# An antibody interface with a YafQ family toxin

The target is a bacterial YafQ family toxin from a type II toxin-antitoxin system: MFEVKYTTRFKKDYKLLKKRGCDMNKLLDVIDVLREGRELPPQYKDHPLRGDYEGHRDCHIEPDWILIYYKNENTLVLSLTRTGTHSDVF

The starting binder is an antibody Fv: VH: EVQLQQSGGELAKPGASVKMSCKSSGYTDEFYFMHWAKQAAGAGLEWIGYILMFVDITAYNAAFKGKATLAADKSSSTAYMAAAALTSEDSAVYYCARFDLITDSYWGQGTTLTVSS VL: DVLMTQAPLTLPVSLGDQASISCRSSQALKRVLGGYYLEWYLQKPGQSPALLIYKASKRASGVPDRFSGSGSGTDFTLKISRVEAEDLGVYYCFQSYYTPNTFGGGTKLEIK

Predicted structure:
């Protein structure tokens, strides 16, 4: 079981999506799968990122709703870095 | 192991306010919900609301809006529930419960509130 | 608000019996990864509630395999294959998909 951490930007992202009326259960469900160390089903298009996000992964809660996260397998930490539409995050 | 320690029992008069606490220990997890529930003597569990500890997003049962206020101090891992304008109908055991998303919930020992005139 | 209706309200059993407790929601719970946001709790006399089943069918850590949960949509069931004395108390279902979250009214499992 991974310990869940978050960034200050993720906190702001979460509040923004909640205010927009997004179904936050969808995000929470994905976070729970990741927290348990399980693989996401293919429809979530989970994939590694490169460059400034080296070591991070991107998955799609919905087609235009992404979660950027980092897992440290040695410390068992899941860090929630960003979430939102592509334009919110990039 | 997660442990929840709730504040001690309260005796209050009608019209007063109370603030009770629920301290979580044993985890360094920063992303979890703290739920609150009421159980009057001989009754079932009634959901009051939750607070998402790290962002202070709250949700309430409509029956408790205006009665209960949920707050959190993330640095001490302590959740608070304040109850105002107390009546005898507020006499109950109040539980906090930490929900680590989906897989586990951990319940405090309960805080007994007695409101008497 | 989603109403969670449990049946029966009181379930008298002999030790070793099978027991079945139902929980019906007034609005269908939506399927999520790995199940439904539906939990079962046992509250033993004088104790806090303790988690038995999460996501409708998954046993919490340390819960014996004689407990099983099933169901979908509006209809959920908790089964105990062989009741032991330690299983006595009040059982609650809880949905956490819709806001406000809601408990069922409880089912008291007691000796005949």
């Amino acid at each position: 079981m991974f310990e869940v951490k978050y960034t200050t930007r993720f906190k702001k992202d979460y509040k923004l999506l909640k205010k927009r009326g997004c179904d936050m259960n969808k995000l929470l469900d994905v976070i729970d799968v990741l927290r348990e160390g399980r693989e996401l089903p293919p429809q979530y298009k989970d994939h590694p990122l490169r460059g400034d996000y080296e070591g991070h992964r991107d998955c799609h809660i919905e087609p235009d709703w992404i979660l950027i996260y980092y897992k440290n397998e040695n410390t068992l930490v899941l860090s929630l870095t960003r979430t939102g539409t592509h334009s919110d995050v990039f | 192991e997660v442990q929840l320690q709730q504040s001690g029992g309260e005796l209050a008069k009608p019209g007063a306010s109370v603030k009770m606490s629920c301290k979580s220990s044993g985890y360094t997890d920063e992303f979890y919900f703290m739920h609150w529930a009421k159980q009057a003597a001989g009754a079932g569990l009634e959901w009051i609301g939750y607070i998402l500890m790290f962002v202070d997003i709250t949700a309430y049962n409509a029956a408790f809006k205006g009665k209960a206020t949920l707050a959190a101090d993330k640095s001490s891992s302590t959740a608070y529930m304040a109850a105002a304008a107390l009546t005898s109908e507020d006499s109950a055991v109040y539980y906090c419960a930490r929900f680590d998303l989906i897989t586990d919930s951990y319940w405090g020992q309960g805080t007994t509130l007695t409101v008497s005139s | 608000d989603v109403l969670m209706t449990q049946a029966p309200l009181t379930l008298p059993v002999s030790l070793g019996d099978q027991a079945s407790i139902s929980c019906r929601s007034s609005q269908a719970l939506k399927r999520v990864l790995g199940g439904y946001y539906l939990e079962w709790y046992l509250q033993k006399p004088g104790q806090s509630p303790a988690l038995l089943i999460y996501k409708a069918s998954k046993r919490a850590s340390g819960v014996p395999d004689r407990f099983s949960g099933s169901g979908s949509g509006t209809d959920f069931t908790l089964k105990i294959s062989r009741v032991e004395a330690e299983d006595l108390g009040v059982y609650y279902c809880f949905q956490s998909y819709y806001t406000p979250n809601t408990f069922g009214g409880g089912t008291k499992l007691e000796i005949k």

HC and LC mark the binder's heavy and light chains, and residues without a chain label belong to the toxin. Numbering is sequential along each chain. All structures and binding effects here are computed, and none has been measured in a laboratory.

At the start, the first two HC loops cover a strand carrying Val4 and Tyr6 and a helix carrying Phe10 and Tyr14. The third HC loop and the LC meet the helical surface around Asn25, Asp29 and Asp32. Each mutant is made from, and compared with, the best design so far, called the working design.

## The HC loops and their surroundings

The first mutant combines HC Phe31 to Ser, HC Phe54 to Leu, HC Val55 to Tyr and LC Tyr37 to Leu. Originally, HC Phe31 touches Val4, Phe10, Tyr14 and Leu28, and the HC Phe54 backbone hydrogen-bonds to Lys11. HC Val55 meets Lys11 and Lys15, and LC Tyr37 meets Asn25. Once these edits are introduced, the binder is predicted to become far weaker. No reliable pose emerges, so the cause cannot be traced.

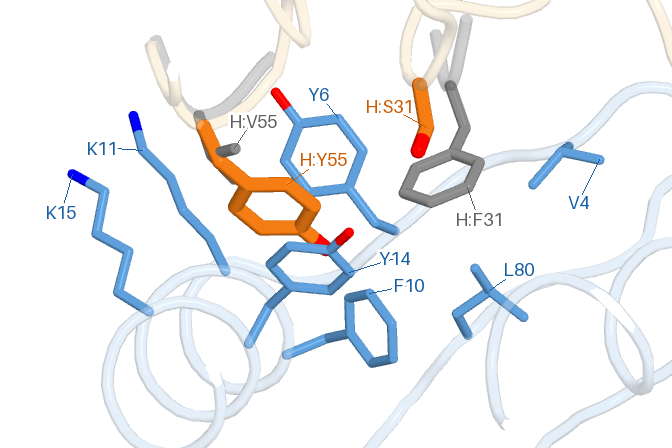
HC Phe31 to Ser and HC Val55 to Tyr, overlaid on the earlier pose near Val4, Phe10 and Tyr14, with old side chains gray, new ones orange and toxin residues blue. Throughout, dashed lines are the polar contacts of just the one model drawn; the text goes by what most predictions agree on, which may be fewer bonds.

HC Phe33 to Tyr adds a hydroxyl to a ring resting against Leu28. After this edit, predicted affinity is about the same. The ring still meets Leu28, suggesting that the hydroxyl adds little.

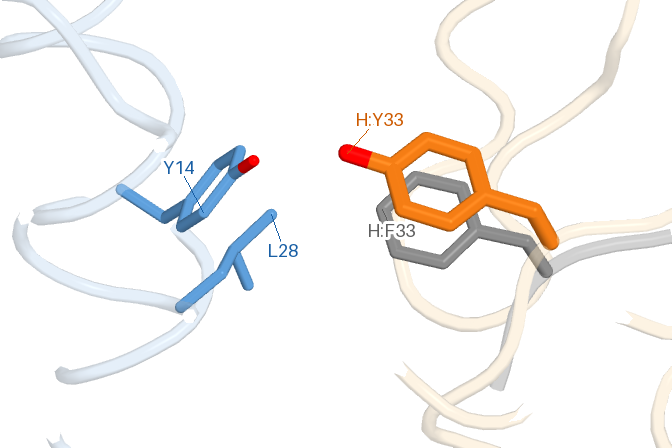
HC Phe33 to Tyr, with Tyr14 and Leu28.

Next come HC Phe54 to Ile, HC Asp100 to Glu, HC Leu101 to Asn and LC Ser96 to Asn. HC Phe54 has its backbone bond to Lys11, and HC Leu101 lies against Ile31 and Asp32. HC Asp100 grazes Arg35, as LC Ser96 does Asn25. The combination is computed to be unfavorable for binding. HC Ile54 meets Tyr6, the HC Glu100 backbone bonds to Arg35, and HC Asn101 bonds to Asp32 and the Leu28 backbone. These hydrogen bonds may not repay the loss of nonpolar surface.

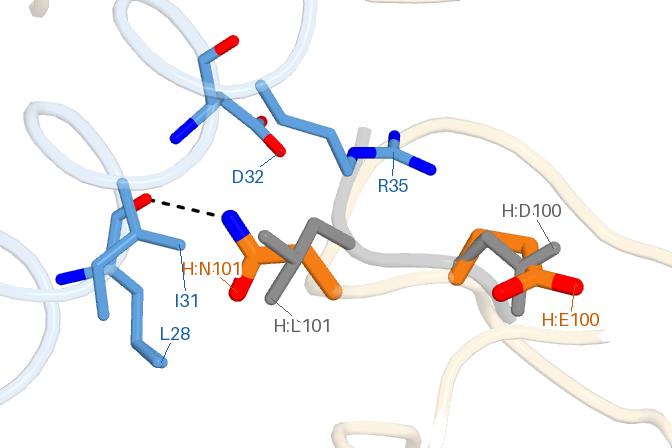
HC Leu101 to Asn and HC Asp100 to Glu, with Leu28, Ile31, Asp32 and Arg35.

Another mutant carries HC Asp29 to Tyr, HC Phe31 to Trp, HC Phe33 to Ile and HC Leu52 to Ile. HC Asp29 hydrogen-bonds to Glu3 and Val4, while the others touch the Val4 patch, Leu28 and Tyr14, respectively. On this prediction, the edits would make binding little different. HC Trp31 reaches Tyr6, Ile31 and Leu80, but contacts fade at the other edited positions, so gains and losses may cancel.

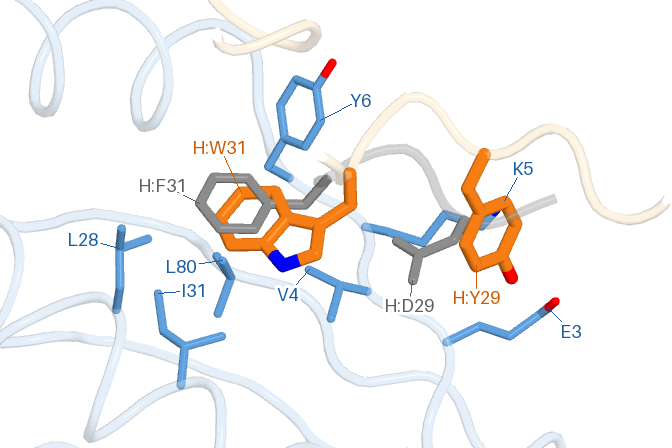
HC Phe31 to Trp and HC Asp29 to Tyr, with Glu3, Val4, Tyr6 and Ile31.

HC Asp29 to Glu, alone, lengthens the residue bonded to Glu3 and Val4. Compared with the working design, it produces roughly equivalent modelled binding. Both bonds disappear, which suggests that they contribute little.

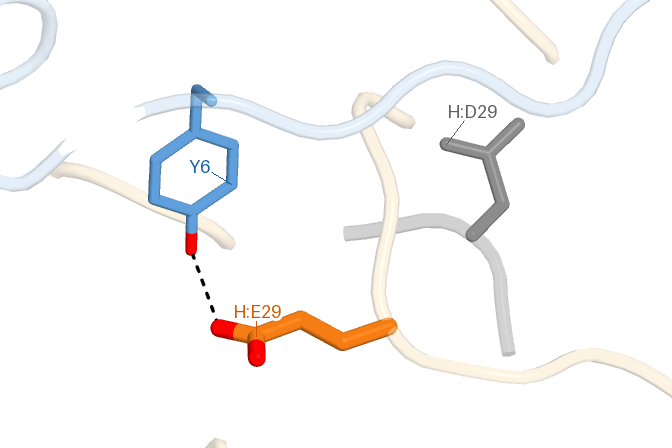
HC Asp29 to Glu near Tyr6, with the old binder overlaid on the new pose.

## The LC beside Asn25

The working design is still the starting sequence, and LC Tyr37 to Arg replaces its ring against Asn25. For this mutant, we'd expect stronger binding. LC Arg37 keeps the contact and adds a hydrogen bond to Asn25, plausibly because a flexible donor suits that amide. HC contacts also shift, with HC Phe54 and HC Val55 reaching Tyr14. This edit is carried forward.

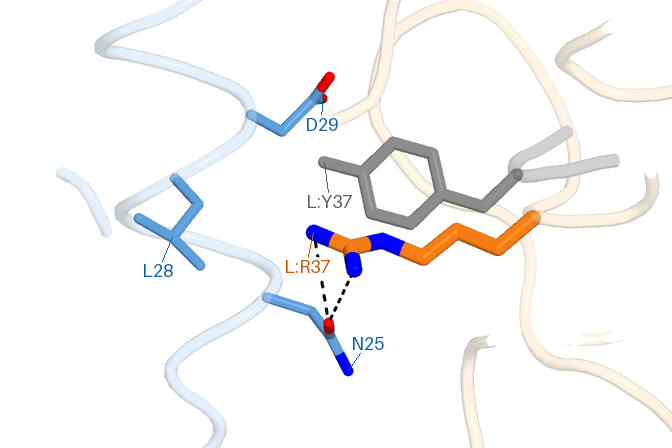
LC Tyr37 to Arg, with Asn25, Leu28 and Asp29.

## The nonpolar patch and the neighboring helices

Now consider HC Thr28 to Lys, HC Phe31 to Met, HC Ile57 to Val and HC Asp100 to Glu. In the working design, HC Thr28 has no stable contact, and HC Phe31 sits among Val4, Phe10, Leu28, Ile31 and Leu80. HC Ile57 touches Tyr14 and Lys18, and the HC Asp100 backbone bonds to Arg35. Once these edits are introduced, the binder is predicted to be neither tighter nor weaker. HC Met31 keeps only Val4 from the patch but gains a backbone bond to Arg35, while HC Val57 loses Tyr14 and HC Glu100 makes only glancing contact. The contacts do not explain why these losses are tolerated.

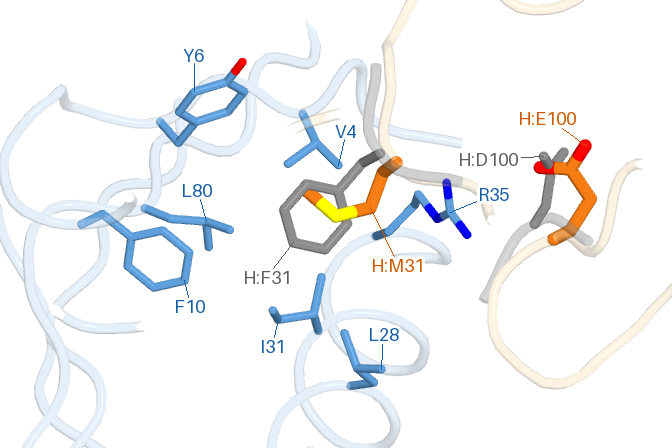
HC Phe31 to Met and HC Asp100 to Glu, with Val4, Ile31, Arg35 and Leu80.

The next mutant joins HC Phe31 to Tyr, HC Asp100 to Ser, HC Thr103 to Ile and LC Tyr97 to Leu. The first two positions contact the patch and Arg35. HC Thr103 hydrogen-bonds to Asp32 and Glu36, and LC Tyr97 to Asp23 and Asn25. After these edits, computed affinity is lower. HC Tyr31 bonds to Asp32 and the Leu28 backbone but leaves Phe10 and Leu80. HC Ser100 bonds to Arg35, LC Leu97 skims Asn25, and HC Ile103 trades both acids for Met1. Either the shifted ring or the hydroxyl lost from HC position 103 could be costly.

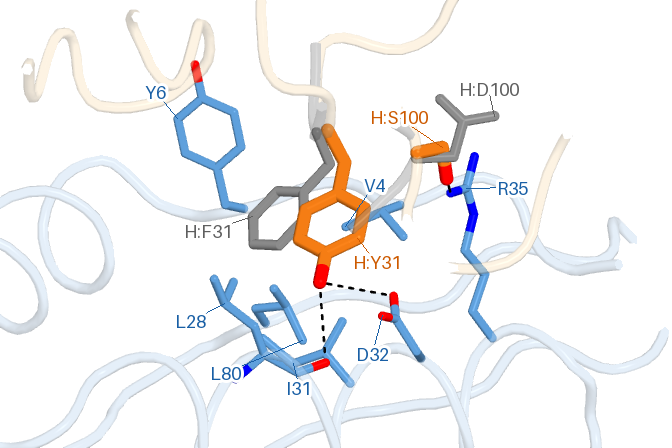
HC Phe31 to Tyr and HC Asp100 to Ser, with Leu28, Asp32 and Arg35.

HC Phe54 to His changes a ring that now lies against Tyr6, Phe10 and Tyr14. The edit is predicted to be strongly unfavorable for binding. HC His54 leaves those aromatics and only brushes Lys11. A smaller, more polar ring probably suits this cluster poorly.

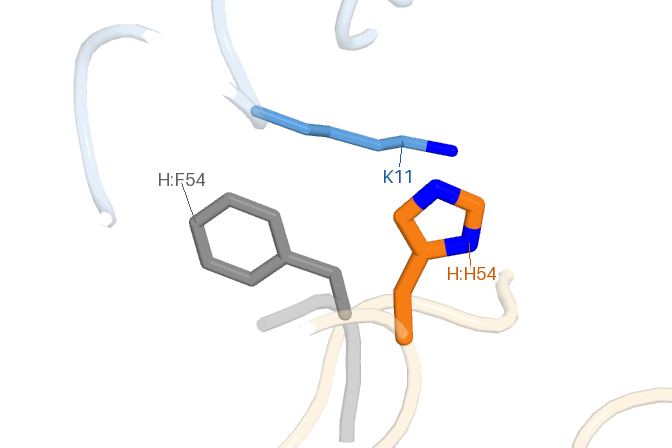
HC Phe54 to His near Lys11, with the old binder overlaid on the new pose.

## Around Asp32, Arg35 and Glu36

HC Ile102 to Lys puts a positive charge where isoleucine touches Asp29 and Asp32. On this prediction, the edit would make binding weaker. HC Lys102 meets Met1 and forms no salt bridge, and HC Thr103 loses its bond to Asp32. Local fit appears to matter more here than opposite charge.

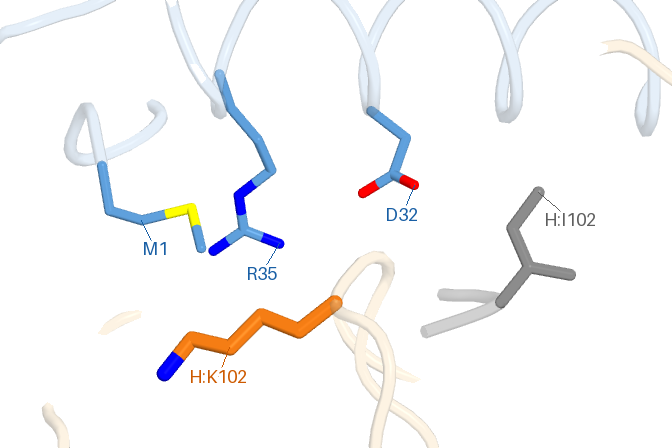
HC Ile102 to Lys near Met1, Asp32 and Arg35, with the old binder overlaid on the new pose.

Take HC Glu30 to Asp, HC Thr103 to Ser and LC Tyr97 to Leu together. HC Glu30 hydrogen-bonds to Tyr6, HC Thr103 to Asp32 and Glu36, and LC Tyr97 to Asp23 and Asn25. Compared with the working design, the mutant produces tighter modelled binding. HC Asp30 both bonds to Tyr6 and nestles against it, HC Ser103 keeps both acidic partners, and LC Leu97 gives up the tyrosine's bonds. A closer fit at Tyr6 may help, although no edit is isolated. All three are carried forward.

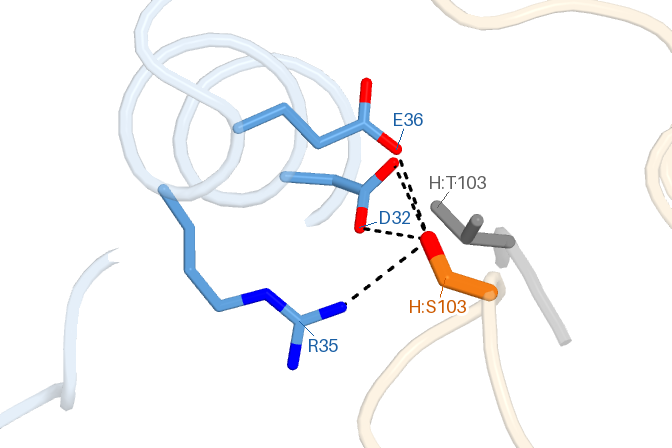
HC Thr103 to Ser, with Asp32, Arg35 and Glu36.

HC Asp100 to Glu now appears with LC Lys30 to Pro, LC Arg31 to Glu and LC Gly35 to Ala. Of the old residues, only HC Asp100 has a stable contact, its backbone bond to Arg35. For this mutant, we'd expect stronger binding than the working design's. The longer HC Glu100 adds a salt bridge to Arg35, and the LC Leu33 backbone gains a bond to Arg38. Earlier mutants with HC Glu100 show neither that bridge nor a gain, so context probably matters, perhaps including a reshaped LC loop. All four edits join the working design.

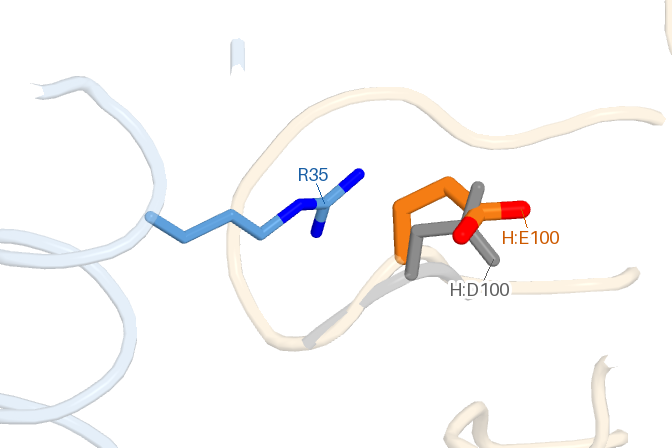
HC Asp100 to Glu, with Arg35.

## The surfaces around Val33 and Val4

The next edits are HC Ile102 to Ser, LC Leu33 to Met and LC Leu97 to His. HC Ile102 touches Asp32, and the LC Leu97 backbone now bonds to Asn25. LC Leu33 sits among Asp29, Val30, Val33, Pro41 and Tyr44. Once the edits are introduced, the binder is expected to become weaker. HC Ser102 hydrogen-bonds to Asp32, LC His97 keeps the backbone bond, and LC Met33 fills the same pocket. Lost bonds from LC position 33 to Arg38 and from LC Arg37 to Asn25 may account for the decline.

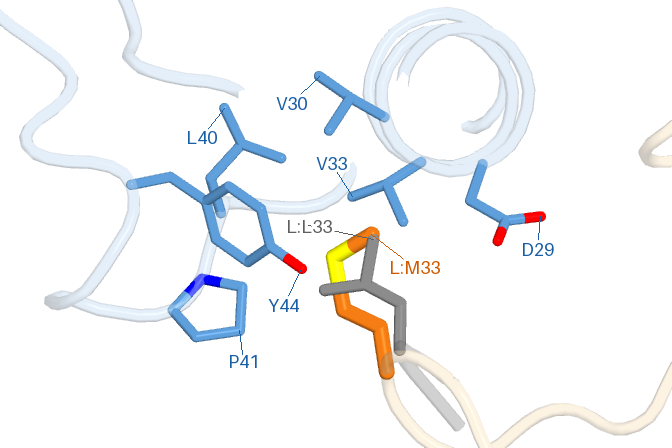
LC Leu33 to Met, with Val30, Val33, Pro41 and Tyr44.

HC Phe31 to Leu, HC Leu52 to Ile and HC Ile57 to Val all preserve nonpolar character. HC Phe31 currently touches Val4, Tyr6, Ile31 and Leu80, and the other two meet Tyr14. After these edits, predicted affinity is much lower. HC Leu31 reaches only Val4, and HC Val57 keeps Lys18 but loses Tyr14, which HC Ile52 retains. Reduced packing is a possible cause, although the mutant with HC Met31 tolerates similar losses.

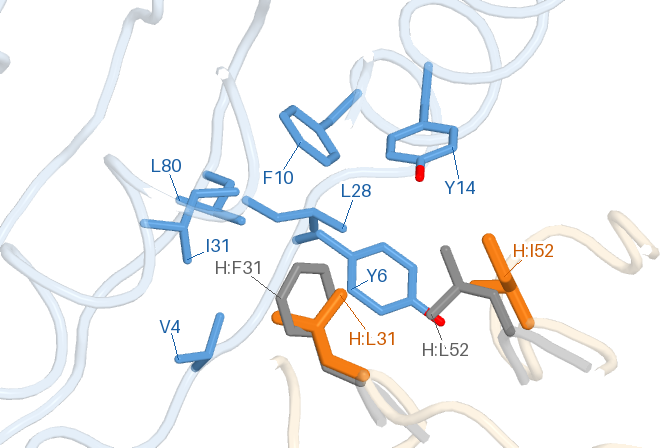
HC Phe31 to Leu and HC Leu52 to Ile, with Val4, Tyr14, Ile31 and Leu80.

LC Leu33 to Thr changes only the residue in the Val33 pocket. The edit is computed to be strongly unfavorable for binding. LC Thr33 keeps Asp29 and Tyr44 but loses Val30, Val33, Pro41 and the Arg38 bond. It is probably too short and polar to fill the space.

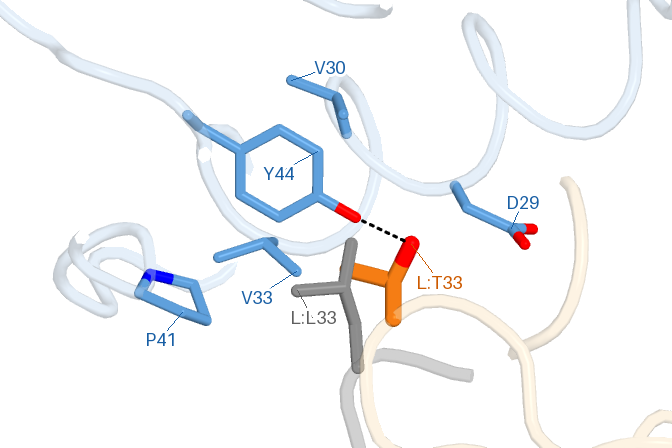
LC Leu33 to Thr, with Asp29, Val30, Val33, Pro41 and Tyr44.

LC Leu33 to Tyr offers the same pocket an aromatic ring. On this prediction, binding would be far weaker. LC Tyr33 touches only Tyr44, suggesting that a large, flat side chain cannot enter where leucine fits.

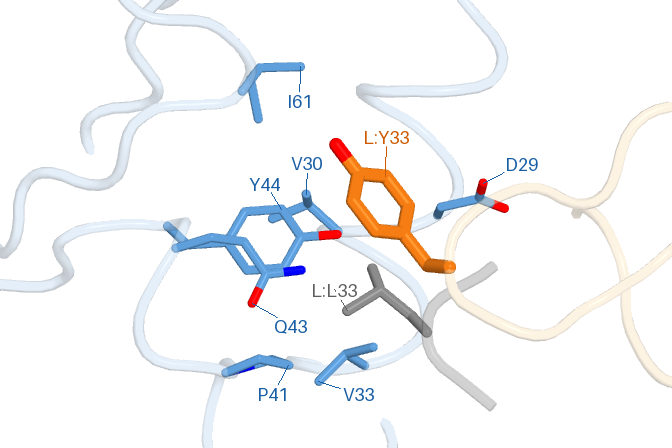
LC Leu33 to Tyr, with Val30, Val33, Pro41 and Tyr44.

Another mutant combines HC Asp30 to Glu, HC Phe31 to Val and HC Ile102 to Phe. The old residues contact Tyr6, the Val4 patch and Asp32, respectively. Compared with the working design, it produces much looser modelled binding. HC Glu30 swaps the Tyr6 hydrogen bond for a backbone pairing with Val4, HC Val31 loses Ile31 and Leu80, and HC Phe102 moves to Leu28. An underfilled patch may contribute, but the edits cannot be separated.

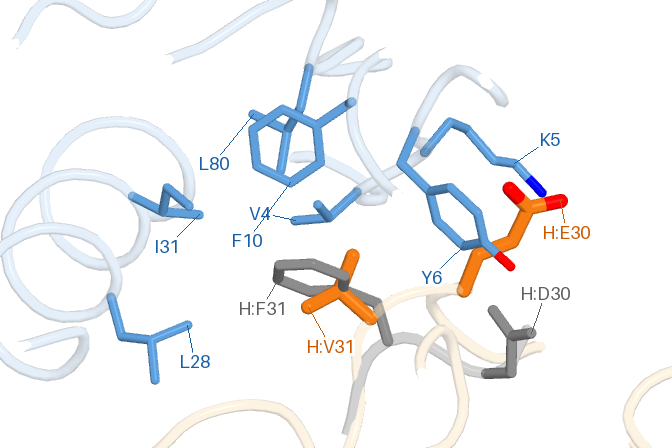
HC Phe31 to Val and HC Asp30 to Glu, with Val4, Tyr6, Ile31 and Leu80.

## The whole interface

The best design carries HC Glu30 to Asp, HC Asp100 to Glu and HC Thr103 to Ser, with LC Lys30 to Pro, LC Arg31 to Glu, LC Gly35 to Ala, LC Tyr37 to Arg and LC Tyr97 to Leu. It is predicted to bind far more strongly than the start, in a confidently modelled pose.

Its sequence is: VH: EVQLQQSGGELAKPGASVKMSCKSSGYTDDFYFMHWAKQAAGAGLEWIGYILMFVDITAYNAAFKGKATLAADKSSSTAYMAAAALTSEDSAVYYCARFELISDSYWGQGTTLTVSS VL: DVLMTQAPLTLPVSLGDQASISCRSSQALPEVLGAYRLEWYLQKPGQSPALLIYKASKRASGVPDRFSGSGSGTDFTLKISRVEAEDLGVYYCFQSLYTPNTFGGGTKLEIK

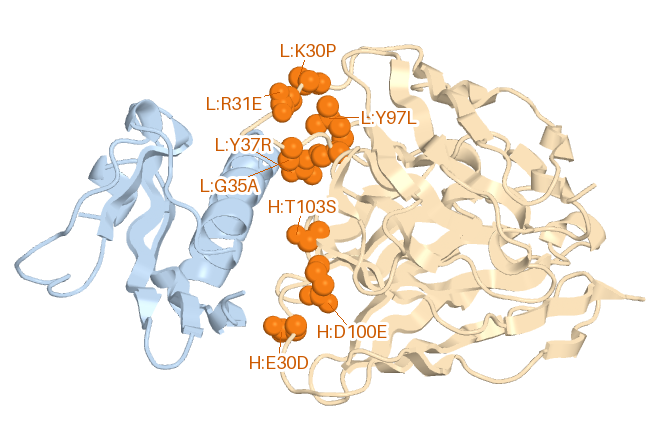
The final complex, with the toxin pale blue, the binder pale orange and side chains that differ from the start as orange spheres.

The predictions favor well-fitted nonpolar anchors. Single edits support phenylalanine at HC 54, against Tyr6, Phe10 and Tyr14, and leucine at LC 33, in the Val33 pocket. Combined edits suggest a large nonpolar residue at HC 31, where phenylalanine is retained and mutants with tryptophan or methionine hold level.

Around these anchors, the predictions favor polar partners for the helical surface. The clearest is arginine at LC 37, which bonds to Asn25 and, in the final complex, forms a salt bridge with Asp29. Support is less direct for a small hydroxyl residue at HC 103 facing Asp32 and Glu36, glutamate at HC 100 facing Arg35, and aspartate at HC 30 facing Tyr6.

The predictions argue against histidine at HC 54, threonine or tyrosine at LC 33 and, less certainly, serine, valine, leucine or tyrosine at HC 31. They also favor keeping isoleucine at HC 102, where lysine fails to pair with the nearby acids.